Client: How does a small protein grip a helical surface where greasy side chains sit among charged ones? It has to cover the first kind without stranding the second away from water. That is the problem posed by this DUF6455 family protein from Sulfitobacter sediminilitoris, whose sequence here may be just one domain.

The target: MGPSMSEDWIRRFDERMALWRSMRSVTGAELAYGRHSKDVQEDIRKGIITCHECSATRACRLWLADAAQGTPPPFFCPNRERFIRLSEMASVH

The starting design, an 83-residue minibinder: MKVVESLFKIVEEIYKQKLSRKEIKKIVKERLPSDFVNWIEAKPTAELYKEMIKKLPPNGKKAKKLIKIMDLIIELLEEELEK

Structure prediction before any mutation:
């Protein structure tokens, strides 16, 4: 067994969390600070898992490199509908 | 982004220093943001990390200790999310 599998997993997870957060920022899906319902908490949990399992990370990084703030999520993103929902929630502010 | 890195660093520190439950609670409360939104990502991160530890062989003394630490952190995060 080479380097620790936990170290490799942690590095991969951090990379996926970075993509998740960047997509939320660009698509306007960042929720306000404060309390959120259990349904919202679960939606966020599912979104994080989806990005961790995503096979389109190269396309995601390239898209993020050129995307302007406020851009809708791309069709290839497995979280596309989730980012749309979260962005609608964020705009109610 | 900083929340995820801070969580992993806090877990490693807790493990190395063999901190008690009371000390862990204090560190989590003092060193992680108090904003509820910042915690919403930390809980699923901790849950996924725990799942990975359970799957990694060998399931030794370190792995068992890390699982207990993660269980406590998840408990604390759950308390913050319910406030």
């Amino acid at each position: 067994m080479g380097p620790s599998m936990s170290e490799d997993w942690i590095r991969r997870f951090d990379e996926r969390m970075a993509l998740w957060r960047s997509m939320r920022s660009v698509t306007g899906a960042e929720l306000a600070y404060g309390r959120h319902s259990k349904d919202v908490q679960e939606d966020i949990r599912k979104g994080i898992i989806t990005c961790h399992e995503c096979s389109a990370t190269r396309a995601c990084r390239l898209w993020l490199a050129d995307a302007a703030q406020g851009t809708p999520p791309p069709f290839f993103c497995p979280n596309r509908e989730r980012f749309i929902r979260l962005s609608e929630m964020a705009s109610v502010h | 982004m900083k929340v995820v890195e801070s969580l992993f660093k806090i877990v490693e520190e807790i493990y190395k220093q063999k901190l008690s439950r009371k000390e862990i609670k204090k560190i989590v409360k003092e060193r992680l943001p108090s904003d509820f939104v910042n915690w919403i990502e930390a809980k699923p991160t901790a849950e996924l990390y725990k799942e990975m530890i359970k799957k990694l062989p060998p399931n030794g003394k370190k792995a068992k200790k890390l699982i207990k630490i993660m269980d406590l952190i998840i408990e604390l995060l759950e308390e913050e999310l319910e406030k």

Consultant: All structures and outcomes here are computed, with effects judged by comparing predicted interfaces, so nothing is measured. Each candidate is built on the current lead and compared with it.

Client: What does E41Q do to the starting design?

Consultant: It is expected to hurt. Binder E41, in helix 3, forms salt bridges with target R21 and R24, hydrogen-bonds to W20 and lies against M17 and I48. Glutamine has a similar shape but no charge, which may be why the candidate finds no reliable placement.

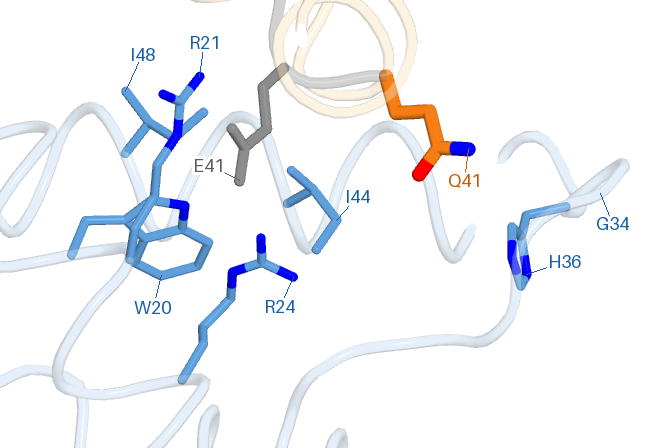
E41Q overlaid on the earlier design's pose near target W20, R21 and R24, with the old side chain gray, the new one orange and target residues blue. Only one of the repeated predictions is pictured each time, with dashes for its possible hydrogen bonds; the discussion ignores those that don't recur across predictions.

Client: And M1Y+T45P?

Consultant: The modelled interaction gets weaker, and the pose is uncertain. Binder M1 has no stable contact in the lead, while T45 rests on target F13. Proline could distort helix 3, but the two replacements cannot be separated.

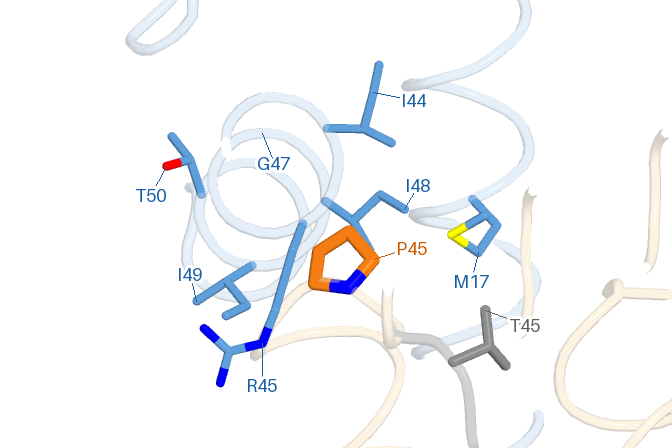
T45P overlaid on the earlier design's pose near target M17, I48 and I49.

Client: What about K83R, at the binder's C-terminus?

Consultant: Predicted binding is essentially unchanged, so the lead stays. Both residues hydrogen-bond to target R35 through the backbone, which plausibly makes the side chain matter little.

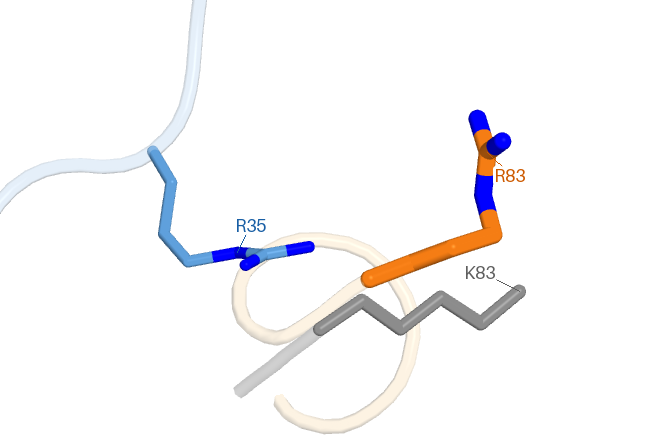
K83R beside target R35.

Client: How does E47I fare?

Consultant: It is predicted to bind worse. Binder E47, in helix 3, pairs with the positive charge of target R45. Isoleucine cannot form that salt bridge, and no dependable pose emerges.

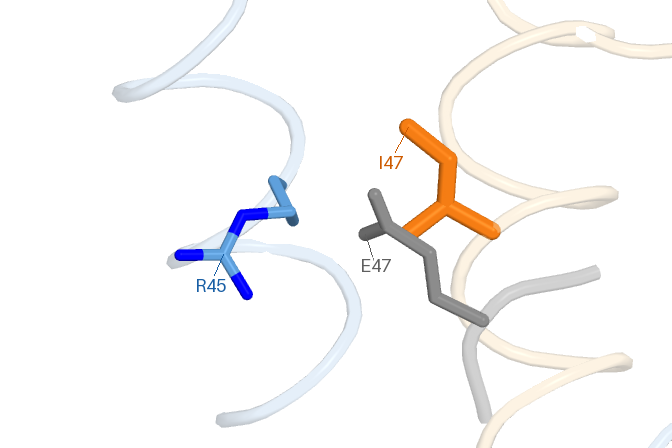
E47I beside target R45.

Client: What happens with F8H in helix 1?

Consultant: The modelled interaction gets stronger, and this becomes the current lead. Histidine sits against target I10 just as phenylalanine does. A smaller, more polar ring may suit the spot, though the contacts do not explain the gain.

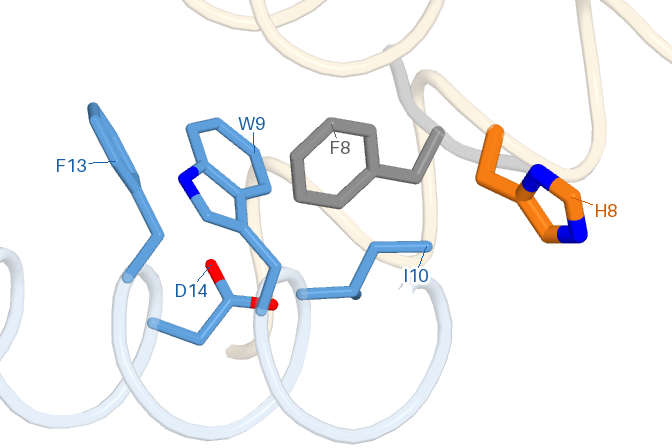
F8H with target W9, I10, F13 and D14.

Client: Suppose we combine E41A+L48F+Y49F.

Consultant: That is expected to hurt badly, and the binder has no trustworthy placement. Alanine removes the group that engages target W20, R21 and R24. Binder L48, which fits against target F13 and I49, grows bulkier, and binder Y49, on target I10, loses its hydroxyl. Any of these could contribute.

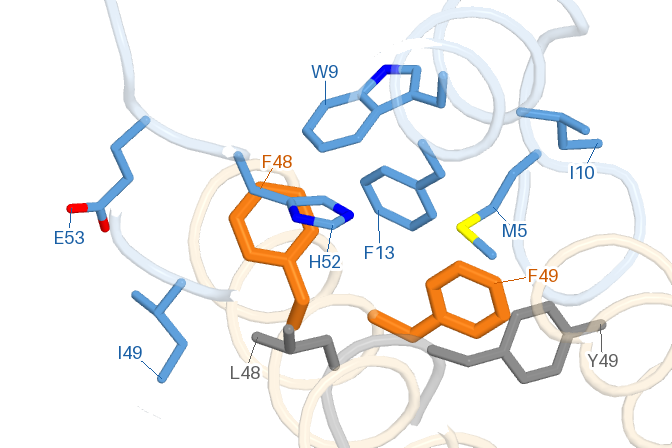
L48F and Y49F near target W9, I10, F13 and I49.

Client: And E41M alone?

Consultant: Binding is predicted to be worse. Methionine leans on target R21 but makes neither salt bridge nor the hydrogen bond to W20. Binder I40 also loses touch with target V40 and Q41, although binder Y49 gains target W9. Nonpolar contact seems a poor substitute for pairing with the arginines.

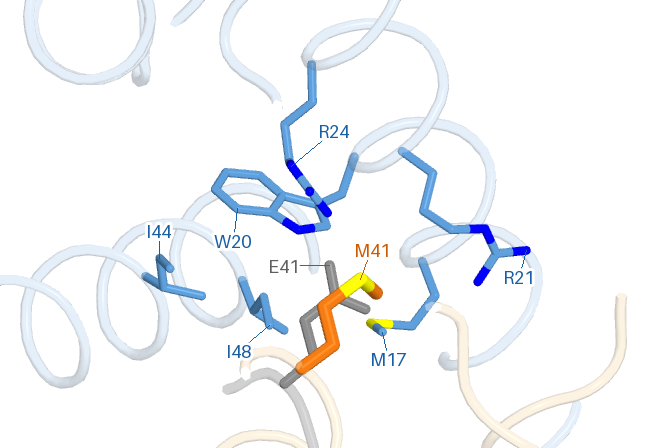
E41M among target W20, R21, R24 and I48.

Client: What does V37E do, in the loop before helix 3?

Consultant: It is expected to help, and it joins the current lead. Valine grazes target R21 and Y33, and glutamate only grazes Y33. Elsewhere, binder L48 gains target H52, binder Y49 moves from target I10 to W9, and binder E47 loses its salt bridge. An acid may suit the nearby arginines, but no direct pairing confirms that.

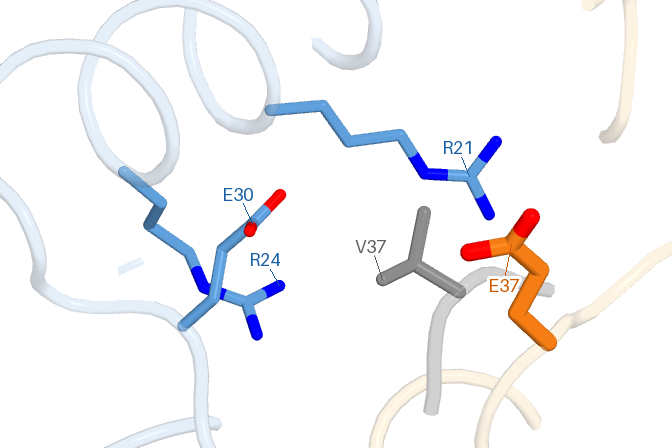
V37E near target R21, R24 and E30.

Client: How about V3K+H8I?

Consultant: The modelled interaction gets much weaker, with no reliable pose. In the lead, binder V3 touches target M17 and hydrogen-bonds through its backbone to D14, while binder H8 covers target I10. A charge beside M17, or a branched side chain in place of the ring, might disturb helix 1's seating.

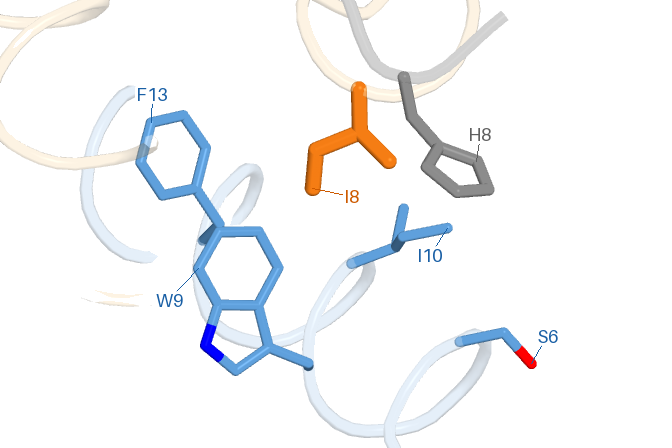
H8I near target S6, W9, I10 and F13.

Client: And V4A+F36N?

Consultant: This candidate is predicted to bind better and becomes the current lead. At binder position 4, alanine gives up packing against target D14 but keeps I10, F13 and the backbone hydrogen bond to D14. At loop position 36, phenylalanine only skims target R21, whereas asparagine hydrogen-bonds to the backbone of target L31. Binder E47 regains target R45, and binder L48 trades target H52 for W9. Either replacement could be responsible.

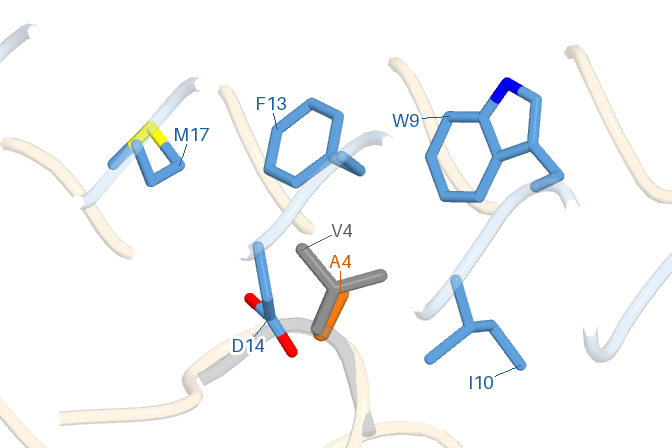
V4A with target I10, F13, D14 and M17.

Client: What comes of T45G+I53L+L76I?

Consultant: The modelled interaction strengthens, and all three are carried forward. Binder positions 53 and 76 make no lasting target contact before or after. Glycine at 45 mostly withdraws from target F13, while binder V3 gains that ring and binder E41 shifts from target M17 to L31. Removing the threonine may let the surfaces settle differently, but its share is not isolated.

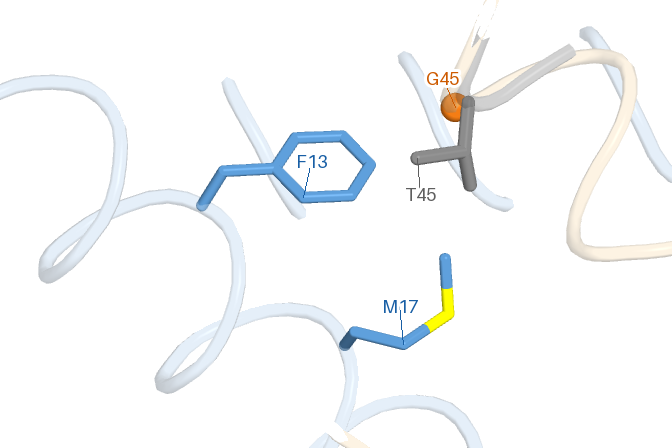
T45G beside target F13 and M17.

Client: What does E47I do on this lead?

Consultant: It is expected to hurt here too. Isoleucine only brushes target R45, so the salt bridge is gone, and a new contact between binder I40 and target L31 apparently does not compensate.

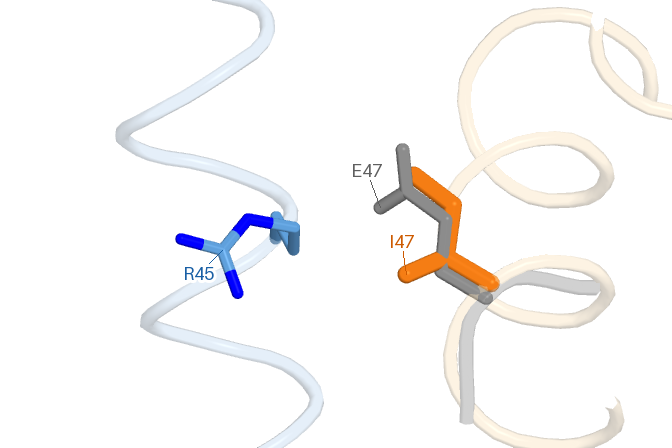
E47I next to target R45.

Client: And E5Q, in helix 1?

Consultant: It is predicted to bind worse. Binder E5 sits near the like charge of target D14, and glutamine removes that repulsion while keeping the backbone hydrogen bond. Binder E37 even gains a salt bridge with target R24, while binder E41 slips from target L31 back to M17. These contacts give no clear reason for the loss.

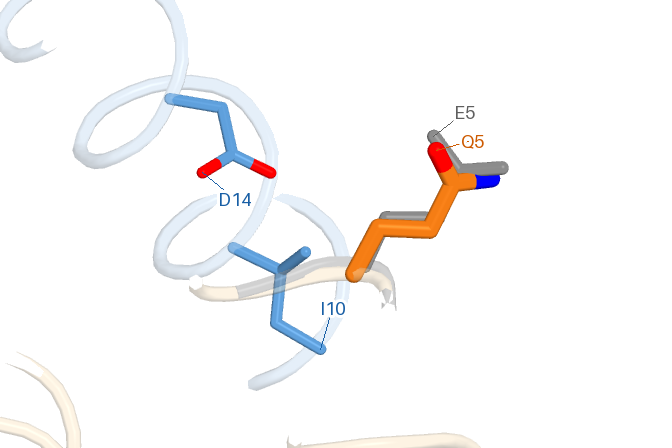
E5Q near target I10 and D14.

Client: What about K26R+E41Q?

Consultant: The modelled interaction weakens sharply. Binder position 26, in helix 2, has no steady target contact with either side chain. Binder Q41 keeps the hydrogen bond to target W20 but loses both arginine salt bridges, which looks the likelier cause.

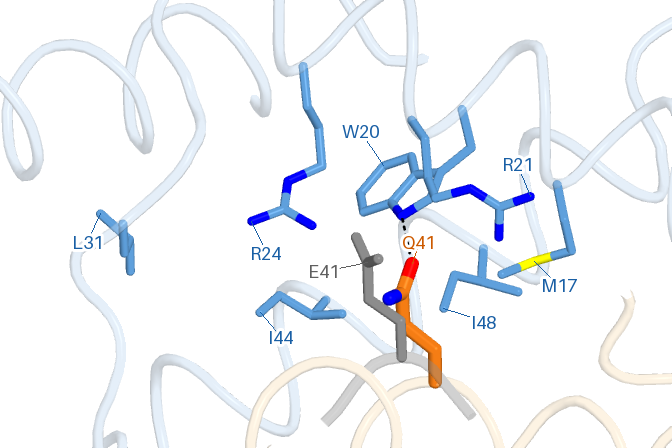
E41Q among target W20, R21, R24 and L31.

Client: How does K2T turn out?

Consultant: It is predicted to bind far worse. Binder K2 lies against target D14, and threonine keeps that contact and adds a hydrogen bond. However, the pose shifts: binder V3 loses target F13 and its backbone bond to D14, and binder M1 leaves target R21. The new bond may come at the cost of the N-terminus's overall fit, and lysine's charge may also matter.

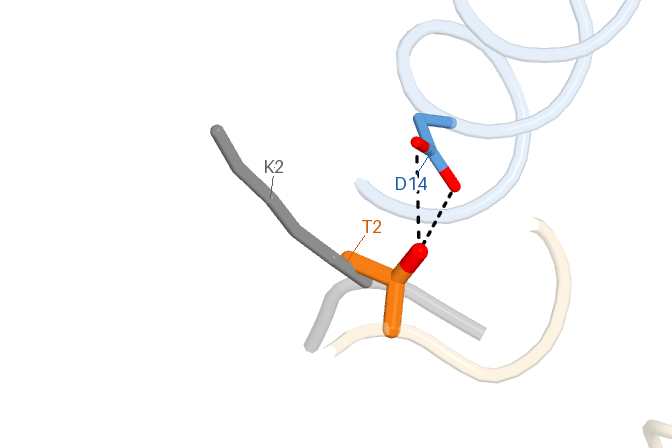
K2T beside target D14.

Client: And E41Q by itself on the current lead?

Consultant: It is expected to hurt greatly, so K26R is not needed for such a drop. Glutamine still reaches target W20 and I48 and trades L31 for M17, but the salt bridges to R21 and R24 vanish. Binder E37 picks up target R24 without rescuing the candidate. The inference is that the charge belongs at position 41 itself.

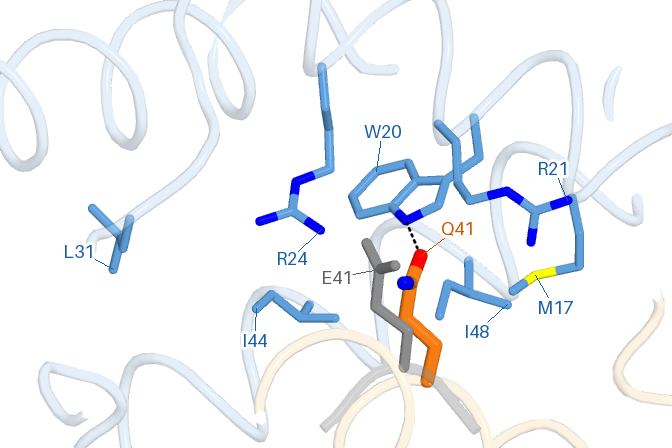
E41Q with target M17, W20, R21, R24 and I48.

Client: What of M1N+E47D+E78Q?

Consultant: The modelled interaction gets far weaker, and the placement is uncertain. In the lead, binder M1 rests on target R21, binder E47 pairs with target R45, and binder E78, in helix 4, pairs with target K38. The replacements make the first polar, shorten the second and neutralize the third, so no single one can be blamed.

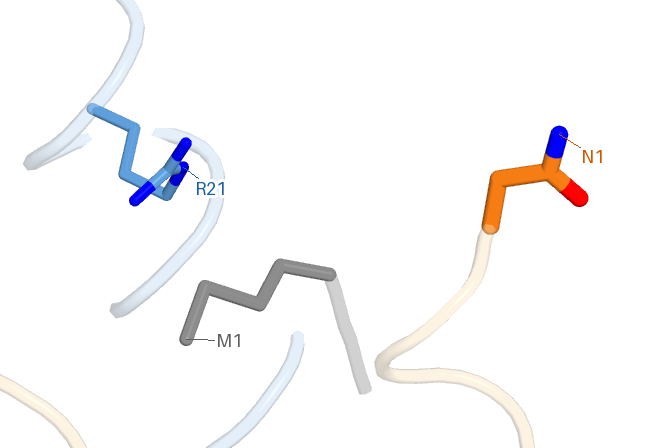
M1N overlaid on the earlier design's pose beside target R21.

Client: And K43L, in helix 3?

Consultant: Binding is predicted to be much worse. Neither side chain makes steady contact with the target, yet nearby binder E41 loses target W20, R24 and L31 while gaining M17. The effect seems indirect, perhaps through how the start of helix 3 is held.

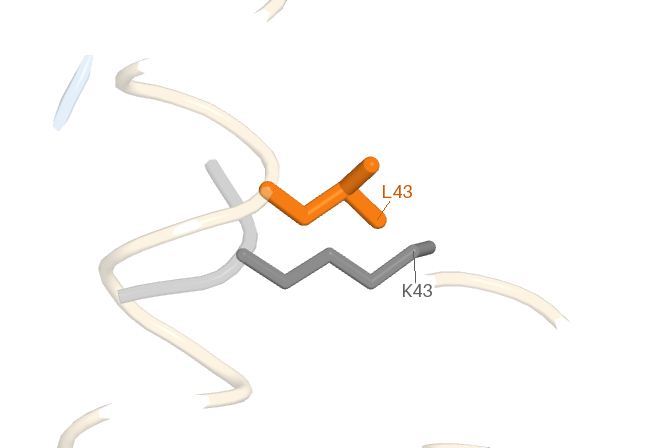
K43L, with no target residue close enough to be drawn.

Client: Which design comes out best overall?

Consultant: The one carrying V4A+F8H+F36N+V37E+T45G+I53L+L76I. It is predicted to bind far better than the start, with a confidently modelled interface.

Its sequence: MKVAESLHKIVEEIYKQKLSRKEIKKIVKERLPSDNENWIEAKPGAELYKEMLKKLPPNGKKAKKLIKIMDLIIEILEEELEK

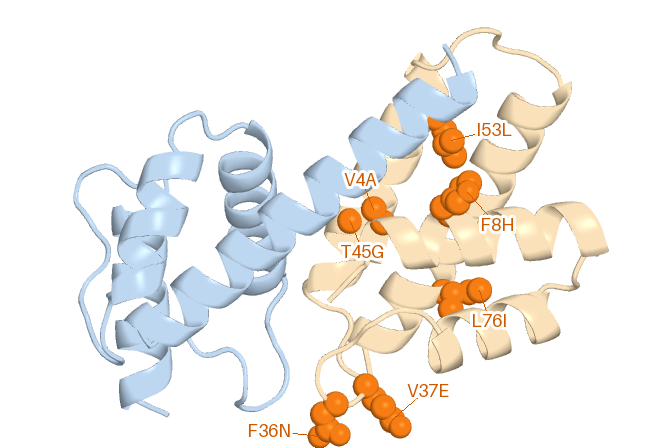
The whole final complex, with the target pale blue, the binder pale orange and side chains that differ from the start shown as orange spheres.

Client: So what does this target want from a binder?

Consultant: Most clearly, the predictions favor glutamate at binder position 41, meeting target R21, R24 and W20. Glutamate at 47, facing target R45, is also preferred to isoleucine. Further acids pair with the target's bases, binder D35 with R21 and binder E78 and E82 with K38, though none is tested alone.

Nonpolar contacts carry much of the rest. Binder L48, Y49 and M52 cover the patch around target W9, binder P44 meets target I48, and binder I40 lies against target H36, V40 and I44. Binder V3, A4 and H8 sit on target I10 and F13, with backbone bonds from helix 1 to target D14. Histidine is favored over phenylalanine at 8, and glutamate over valine at 37. Small residues at 4 and 45 and asparagine at 36 appear in favored combinations.

The predictions argue against neutralizing binder E41 or E47, and against K2T, E5Q and K43L, which are expected to weaken binding despite adding a hydrogen bond, easing a repulsion or lying outside the interface.